# A nanobody against a DUF4440 domain

The chemical problem at this site is to cover exposed hydrocarbon while accommodating the polar groups beside it. The target, a DUF4440 domain-containing protein from Halioxenophilus aromaticivorans, presents strands rich in aliphatic side chains next to a helix bearing glutamates, glutamine and histidine.

Target sequence: MVQQVINAVEVATNQLDPHALGAMMADDVVIELNINMLGQQQVVSPNKDEYIEVLSQAWTHFEGYQYQRTETDIDLHEDRAVVRAKVRESMVINGQKVAGTSSEEVEIRLVGGEPKITHVVGFSSL

Starting nanobody: EVQLVESGGGLVQAGGSLRLSCVASGITNSLYFMAWYRQPPGNERDWVATIFLSSTNYADSVKGRFTVSRDNAKNTLYLQMNSLEPEDTATYYCWDYLLQIWGQGTLVTVSS

The predicted pose of the binder on its target:
Amino acid sequence: MVQQVINAVEVATNQLDPHALGAMMADDVVIELNINMLGQQQVVSPNKDEYIEVLSQAWTHFEGYQYQRTETDIDLHEDRAVVRAKVRESMVINGQKVAGTSSEEVEIRLVGGEPKITHVVGFSSL
Amino acid sequence: EVQLVESGGGLVQAGGSLRLSCVASGITNSLYFMAWYRQPPGNERDWVATIFLSSTNYADSVKGRFTVSRDNAKNTLYLQMNSLEPEDTATYYCWDYLLQIWGQGTLVTVSS
């Protein structure tokens, strides 16, 4: 079940499919994104709808997008799983290649009998 | 092709005000995660302000004097600069974090 969610997220992200990504997330998911903006740290916490909308708009401008987990650690608990990953991504925007790395910590729980992402903590250096 | 174009820079006396604009083309409903930077003459670019959706954050040196706002219908990001000081003299750039693109910059000169 946990691996199915991880795989579904990777497929949805590589396909730039915000609807498929949102299907793996709880409606009340808690999101915290730690962004390094040229040495300036920013923390942003969109709700699910905001997160999906922001991605859906940005993704319309990406070409040749690749998202790959390079390290994955899964920690199973009685009522949840915690997945930690390092990610490499690359794309072409305005004819320019952009590449970066990030790390993420994701909590997965059963919501209505289905495995859903309930918490995301991300760290990005794009 | 996505482009960001700044405007509204110019010469102003200390204590004055200017409003900078950053117009995006090739995008609709996209100015969700934007920043203003400035580059003083002979120096590195310094962060000024960030806007993410409805949240804003400012460098300490400009808090209370500068305000970022966005008009999605016009695909335009604004920087309202009040109580300008000579130290605010710089070329001001807008930056789209999600797309990793810069505008060309607009020069602001604050005379004493």

All structures and binding effects here are computed estimates, and none has been measured. Each chain is numbered sequentially, without an antibody numbering scheme. Each design is built on, and compared with, the best design so far.

## 1. L99N

L99N makes predicted affinity much lower. In CDR3, Leu99 lies against target His61. Asparagine keeps that contact and adds hydrogen bonds to His61 and, through backbone, target Asn94, but the binder's Val2 loses both residues. The new bonds may not repay the cost of desolvating an amide.

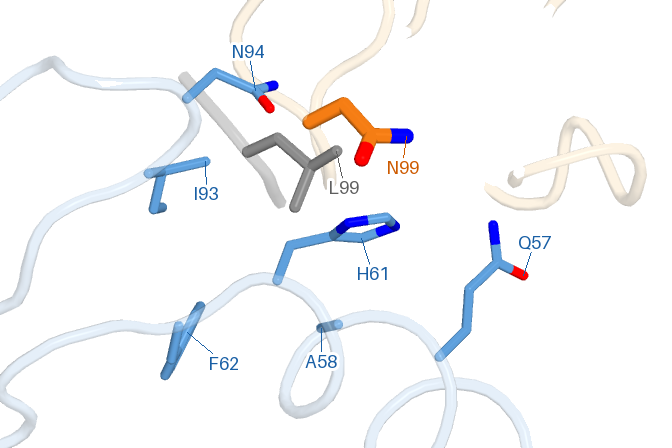
L99N near target His61 and Asn94, with the old side chain gray, the new one orange and target residues blue. Throughout, dashed lines are the polar contacts of just the one model drawn; a bond that most other predictions lack is treated as absent in the text.

## 2. N29D/Y32L/L53V

N29D/Y32L/L53V ranks higher and becomes the best design so far. In CDR1, Asp29 gains a hydrogen bond to target His61, while Leu32 covers target Glu53, Val54 and Gln57 without tyrosine's hydrogen bond. In CDR2, Val53 retains target Glu50, and the binder's Phe52 takes over the contact with target Val54. No single substitution can claim the gain.

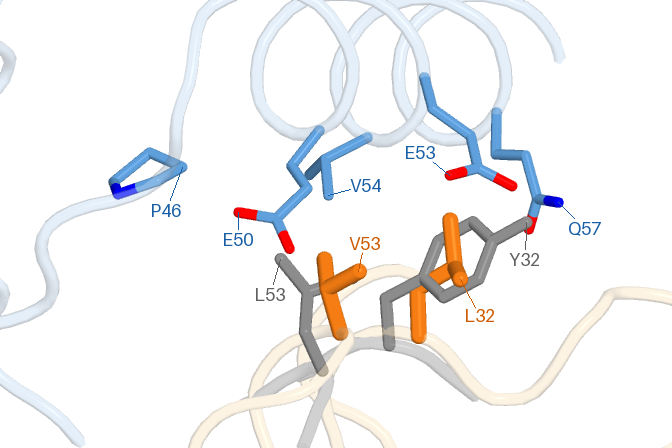
Y32L and L53V beside target Glu50, Glu53, Val54 and Gln57.

## 3. D29H/F33Y/W95F

D29H/F33Y/W95F leaves predicted binding essentially unchanged and is not kept. His29 hydrogen-bonds to target Gln57 instead of His61. Tyr33 in CDR1 retains target Ile35 but loses Met37, and Phe95 in CDR3 meets target Leu38 as tryptophan does.

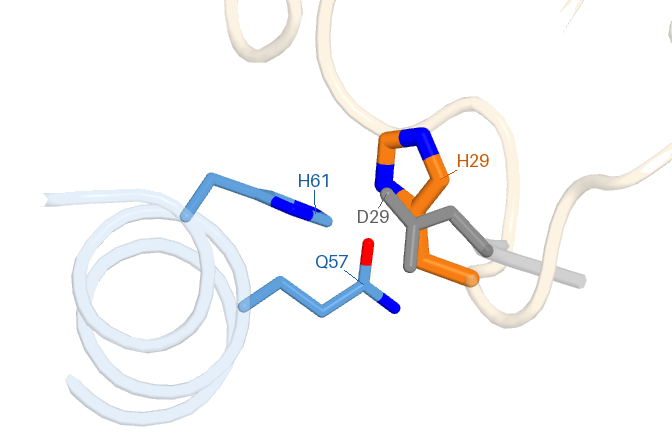
D29H with target Gln57 and His61.

## 4. D29N/L32Y/F52L

D29N/L32Y/F52L is disfavored by the calculation. Asn29 loses the bond to target His61, and Tyr32 no longer covers target Val54. Leu52 preserves phenylalanine's contacts, so suspicion falls on the two CDR1 reversions.

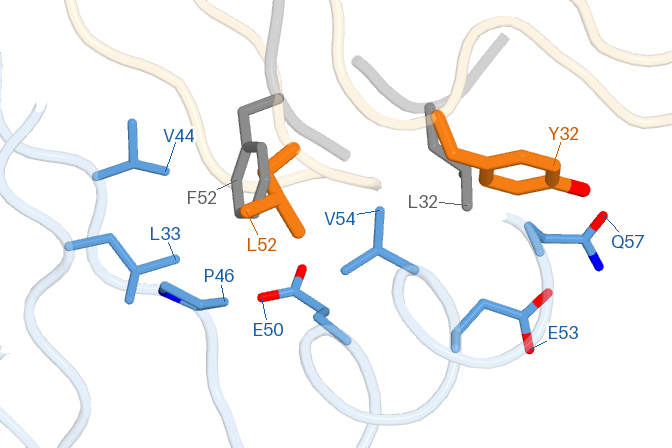
F52L and L32Y among target Val44, Pro46, Glu53, Val54 and Gln57.

## 5. N57K/L99I

N57K/L99I ranks about level and is set aside. Asn57 in CDR2 only grazes the target, whereas lysine hydrogen-bonds to the backbone of target Val43. Ile99 keeps target His61 and adds Asn94. The binder's Tyr37 and Thr50 lose their contacts with target Met37, perhaps offsetting these additions.

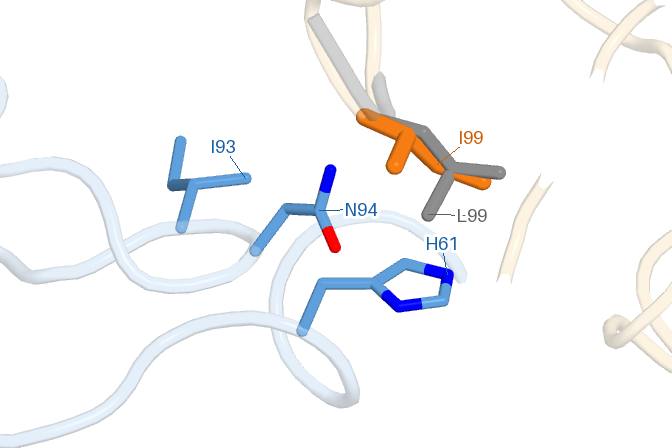
L99I beside target His61, Ile93 and Asn94.

## 6. F52A

With F52A, predicted binding is reduced. Phe52 spans target Val44, Pro46 and Val54, joining strand to helix, while alanine scarcely reaches Val44. The binder's Ser54 also loses its hydrogen bond to target Glu50. This patch appears to need more hydrocarbon than a methyl supplies.

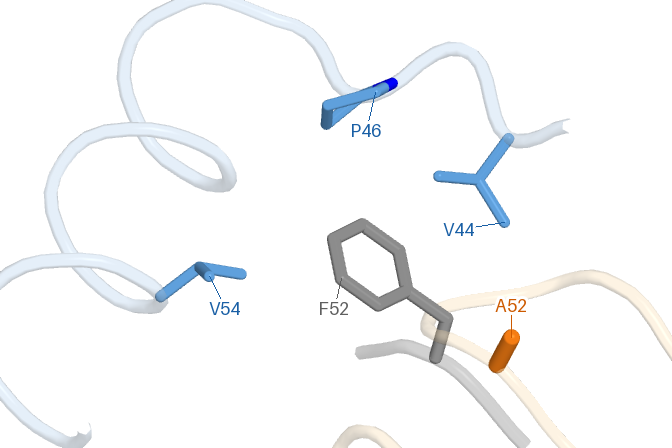
F52A facing target Val44, Pro46 and Val54.

## 7. S30F/F52L

S30F/F52L has no clear effect on predicted affinity and is not retained. Phe30 in CDR1 loses serine's backbone hydrogen bond to target Gln57. Leu52 covers target Val44, Pro46 and Val54 and adds Glu50, suggesting that nonpolar bulk matters more here than aromaticity.

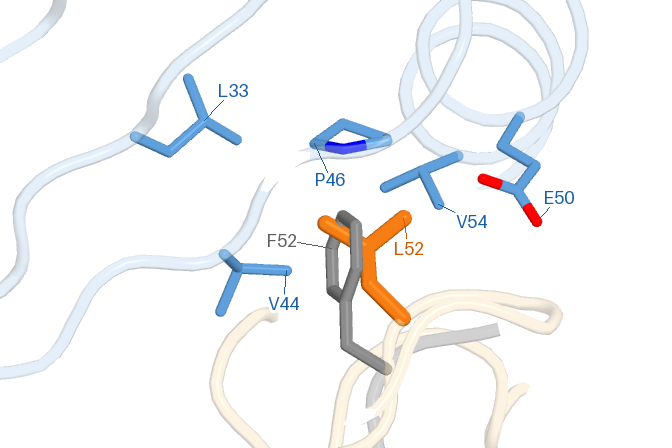
F52L against target Val44, Pro46, Glu50 and Val54.

## 8. D29E/L32Y

D29E/L32Y ranks lower. Glu29 still bonds to target His61, and Tyr32 meets the same helix residues as leucine, although the bond from the binder's Ser54 to target Glu50 disappears. Both designs restoring Tyr32 fare worse, but both also replace Asp29, so the cause remains ambiguous.

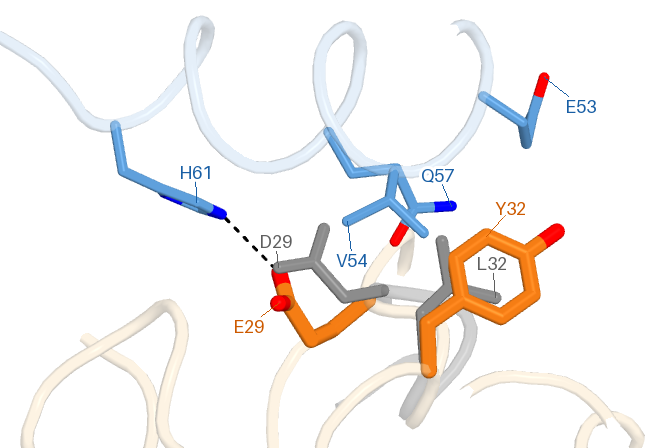
L32Y and D29E along target Glu53, Val54, Gln57 and His61.

## 9. Q100M

Q100M improves predicted binding and is carried forward. Gln100 in CDR3 rests on target Ile93; methionine also reaches target Val98 and makes a backbone hydrogen bond to target Gln96. A flexible nonpolar chain plausibly suits these aliphatic residues better than an amide, enough to outweigh several lost contacts with target Met37.

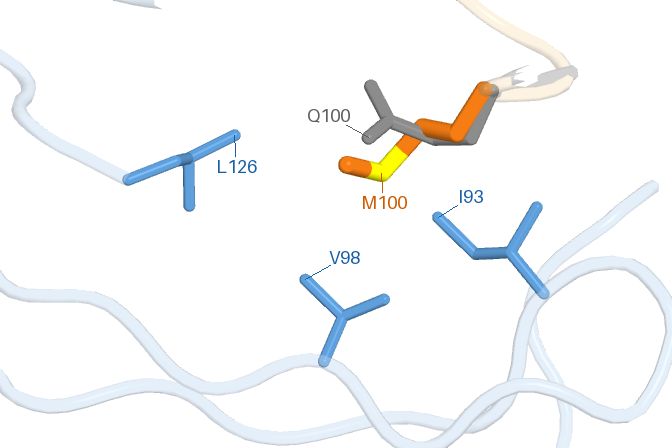
Q100M beside target Ile93, Val98 and Leu126.

## 10. W95L

Predicted binding is about the same with W95L, so tryptophan stays. Leu95 only brushes target Leu38, and the binder's Tyr37 loses that residue too. The indole contact seems dispensable.

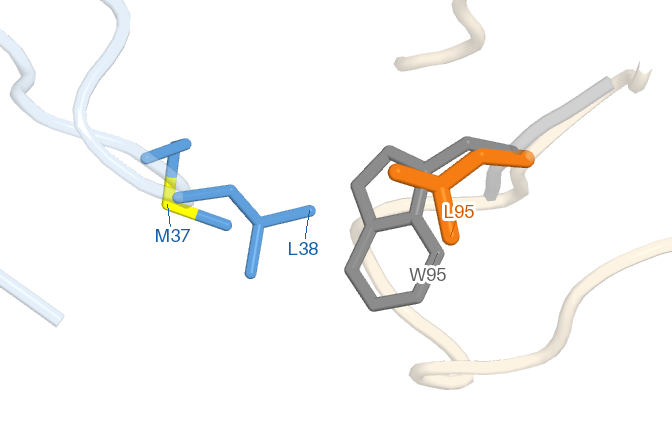
W95L near target Met37 and Leu38.

## 11. D29L

Predicted affinity is lower with D29L. Asp29 lies against target Gln57 and hydrogen-bonds to His61, while leucine cannot form that bond and hardly meets Gln57. This isolated substitution suggests that the position benefits from a polar side chain.

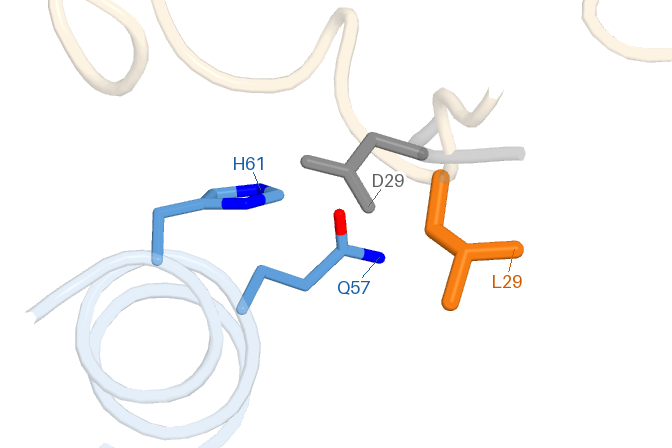
D29L opposite target Gln57 and His61.

## 12. S30D

S30D is neither favored nor disfavored by the calculation and is dropped. The backbone hydrogen bond to target Gln57 survives. The new carboxylate sits near target Glu53, but any repulsion between them carries no evident cost.

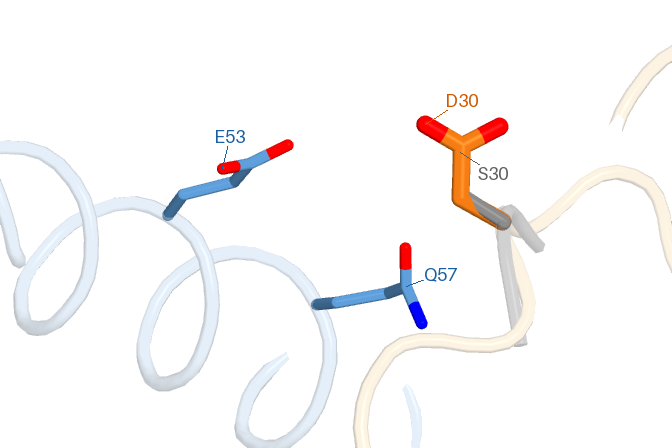
S30D near target Glu53 and Gln57.

## 13. W95V

W95V leaves the ranking practically unchanged and is not adopted. Valine has no stable target contact, and the binder's Tyr97 picks up target Leu38. Met100 in the binder loses target Val98, while Phe33 regains target Met37. Such rearrangement may compensate for the missing ring.

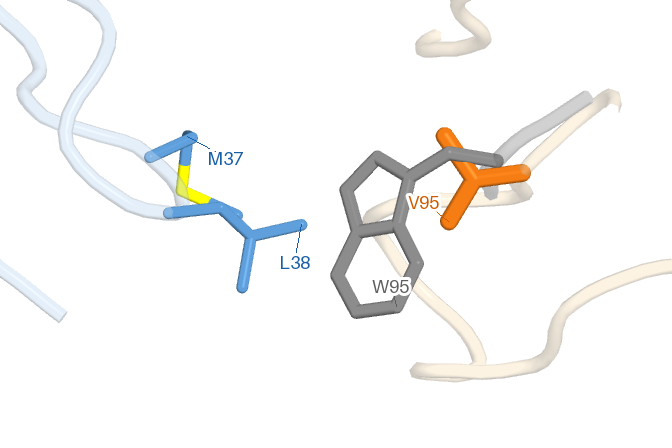
W95V with target Met37 and Leu38.

## 14. M100S

The calculation disfavors M100S. Serine only skims target Ile93, Gln96 and Val98, losing methionine's packing and backbone hydrogen bond. Together with Q100M, this suggests a need for both length and nonpolar character.

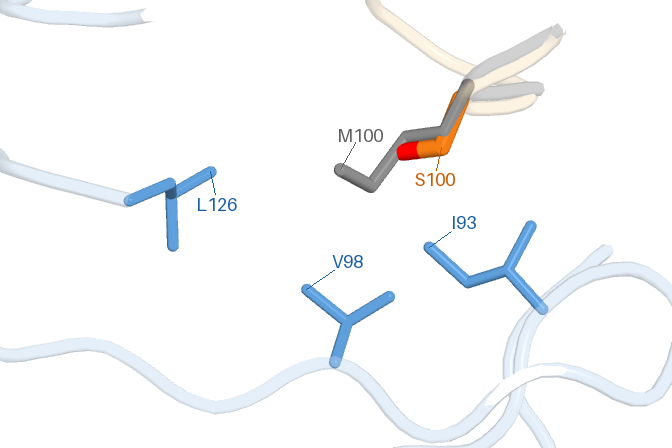
M100S facing target Ile93, Val98 and Leu126.

## 15. D29Y/V53T/L98K

D29Y/V53T/L98K ranks far lower. Tyr29 loses the bond to target His61, while Thr53 gains one to target Glu50. Lys98 in CDR3 keeps leucine's contacts with target Val54 and Ala58 but brings a charge to that nonpolar surface. This is a plausible penalty, though it is not isolated, and the binder's Met100 also loses target Ile93.

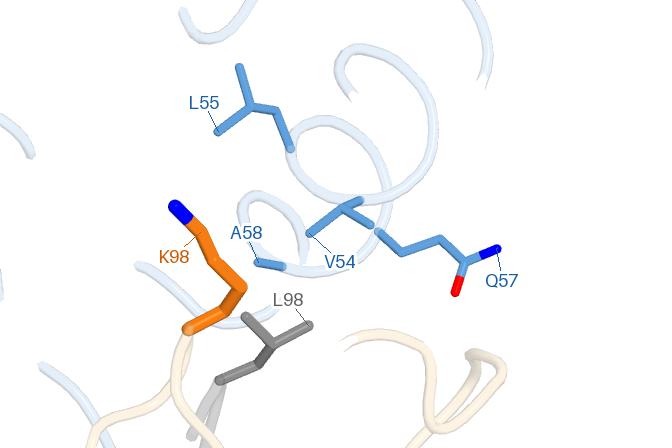
L98K against target Val54, Leu55, Gln57 and Ala58.

## 16. L32H

L32H reduces predicted binding. Histidine retains target Glu53, Val54 and Gln57 and even adds a hydrogen bond to Gln57, so the contacts alone do not explain the loss. Leucine may simply be a better cover for Val54 and the hydrocarbon stems of its neighbors.

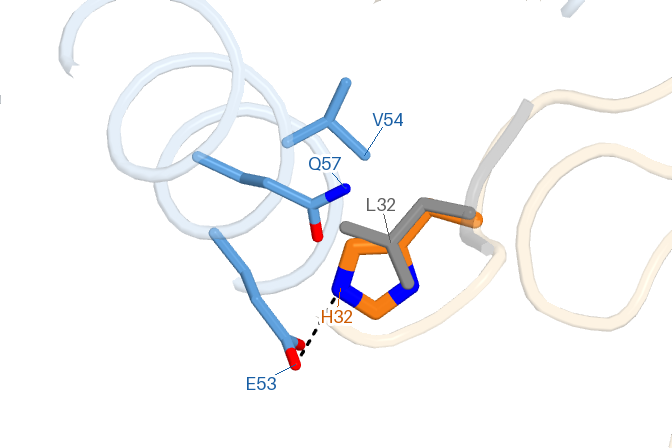
L32H over target Glu53, Val54 and Gln57.

## 17. I27N/S30T/V53R

For I27N/S30T/V53R, predicted affinity is much lower. Asn27 in CDR1 loses isoleucine's marginal contact with target His61, and Thr30 bonds to target Gln57 in place of serine's backbone interaction. Arg53 keeps target Glu50 and forms a salt bridge with target Glu53. These contacts offer no clear reason for so large a drop.

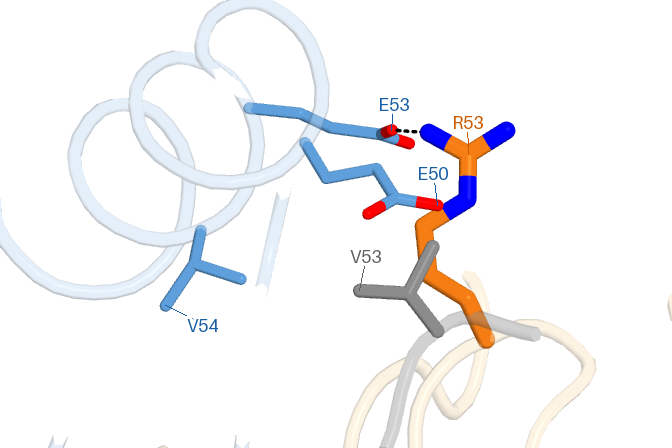
V53R beside target Glu50, Glu53 and Val54.

## 18. N57L/W95Y

N57L/W95Y is favored by the calculation and is kept. Leu57 packs against target Gln42, which asparagine hardly reaches, and Tyr95 preserves the contact with target Leu38. Elsewhere in the binder, Tyr97 gains a hydrogen bond to target Gln42 and Phe33 regains target Met37, while Leu98 loses target Val54. Position 95's earlier tolerance hints at Leu57 as the contributor, but neither substitution is tested alone.

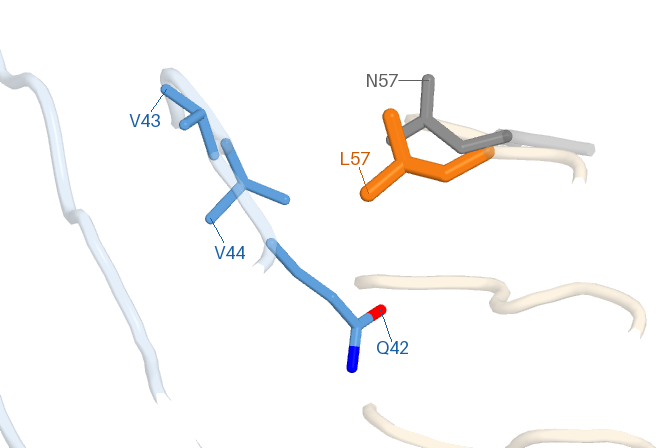
N57L alongside target Gln42, Val43 and Val44.

## What this target wants

The best design overall carries N29D/Y32L/L53V/N57L/W95Y/Q100M. It ranks far above the starting nanobody, and its interface is predicted with confidence.

Final nanobody: EVQLVESGGGLVQAGGSLRLSCVASGITDSLLFMAWYRQPPGNERDWVATIFVSSTLYADSVKGRFTVSRDNAKNTLYLQMNSLEPEDTATYYCYDYLLMIWGQGTLVTVSS

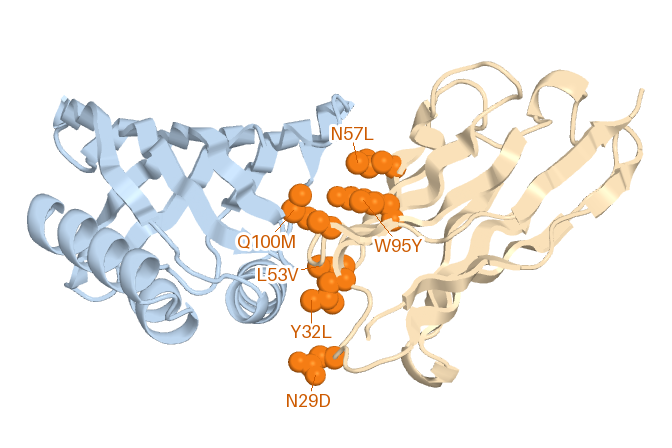
The final complex, with the target pale blue, the binder pale orange and side chains that differ from the start as orange spheres.

The predictions favor nonpolar cover at three binder positions: leucine at 32 over the target helix, phenylalanine or probably leucine at 52 across target Val44, Pro46 and Val54, and methionine at 100 against target Ile93 and Val98. Leucine or isoleucine suits position 99 beside target His61. At binder position 29, aspartate is preferred to leucine, although its bond to His61 is absent from the final model.

The binder's Phe33, Tyr37, Trp47, Tyr97 and Trp102 cover the target stretch from Ile35 to Gln42, though their individual contributions are untested. Binder positions 30 and 95 appear permissive, and Leu57 with Tyr95 is favored as a pair.

The calculations argue against small side chains at binder positions 52 and 100, histidine at 32 and asparagine at 99. Positive charges at 53 and 98 are suspect, but only from combined substitutions. An added hydrogen bond or salt bridge is no assurance of higher predicted affinity here, especially when it replaces a nonpolar side chain.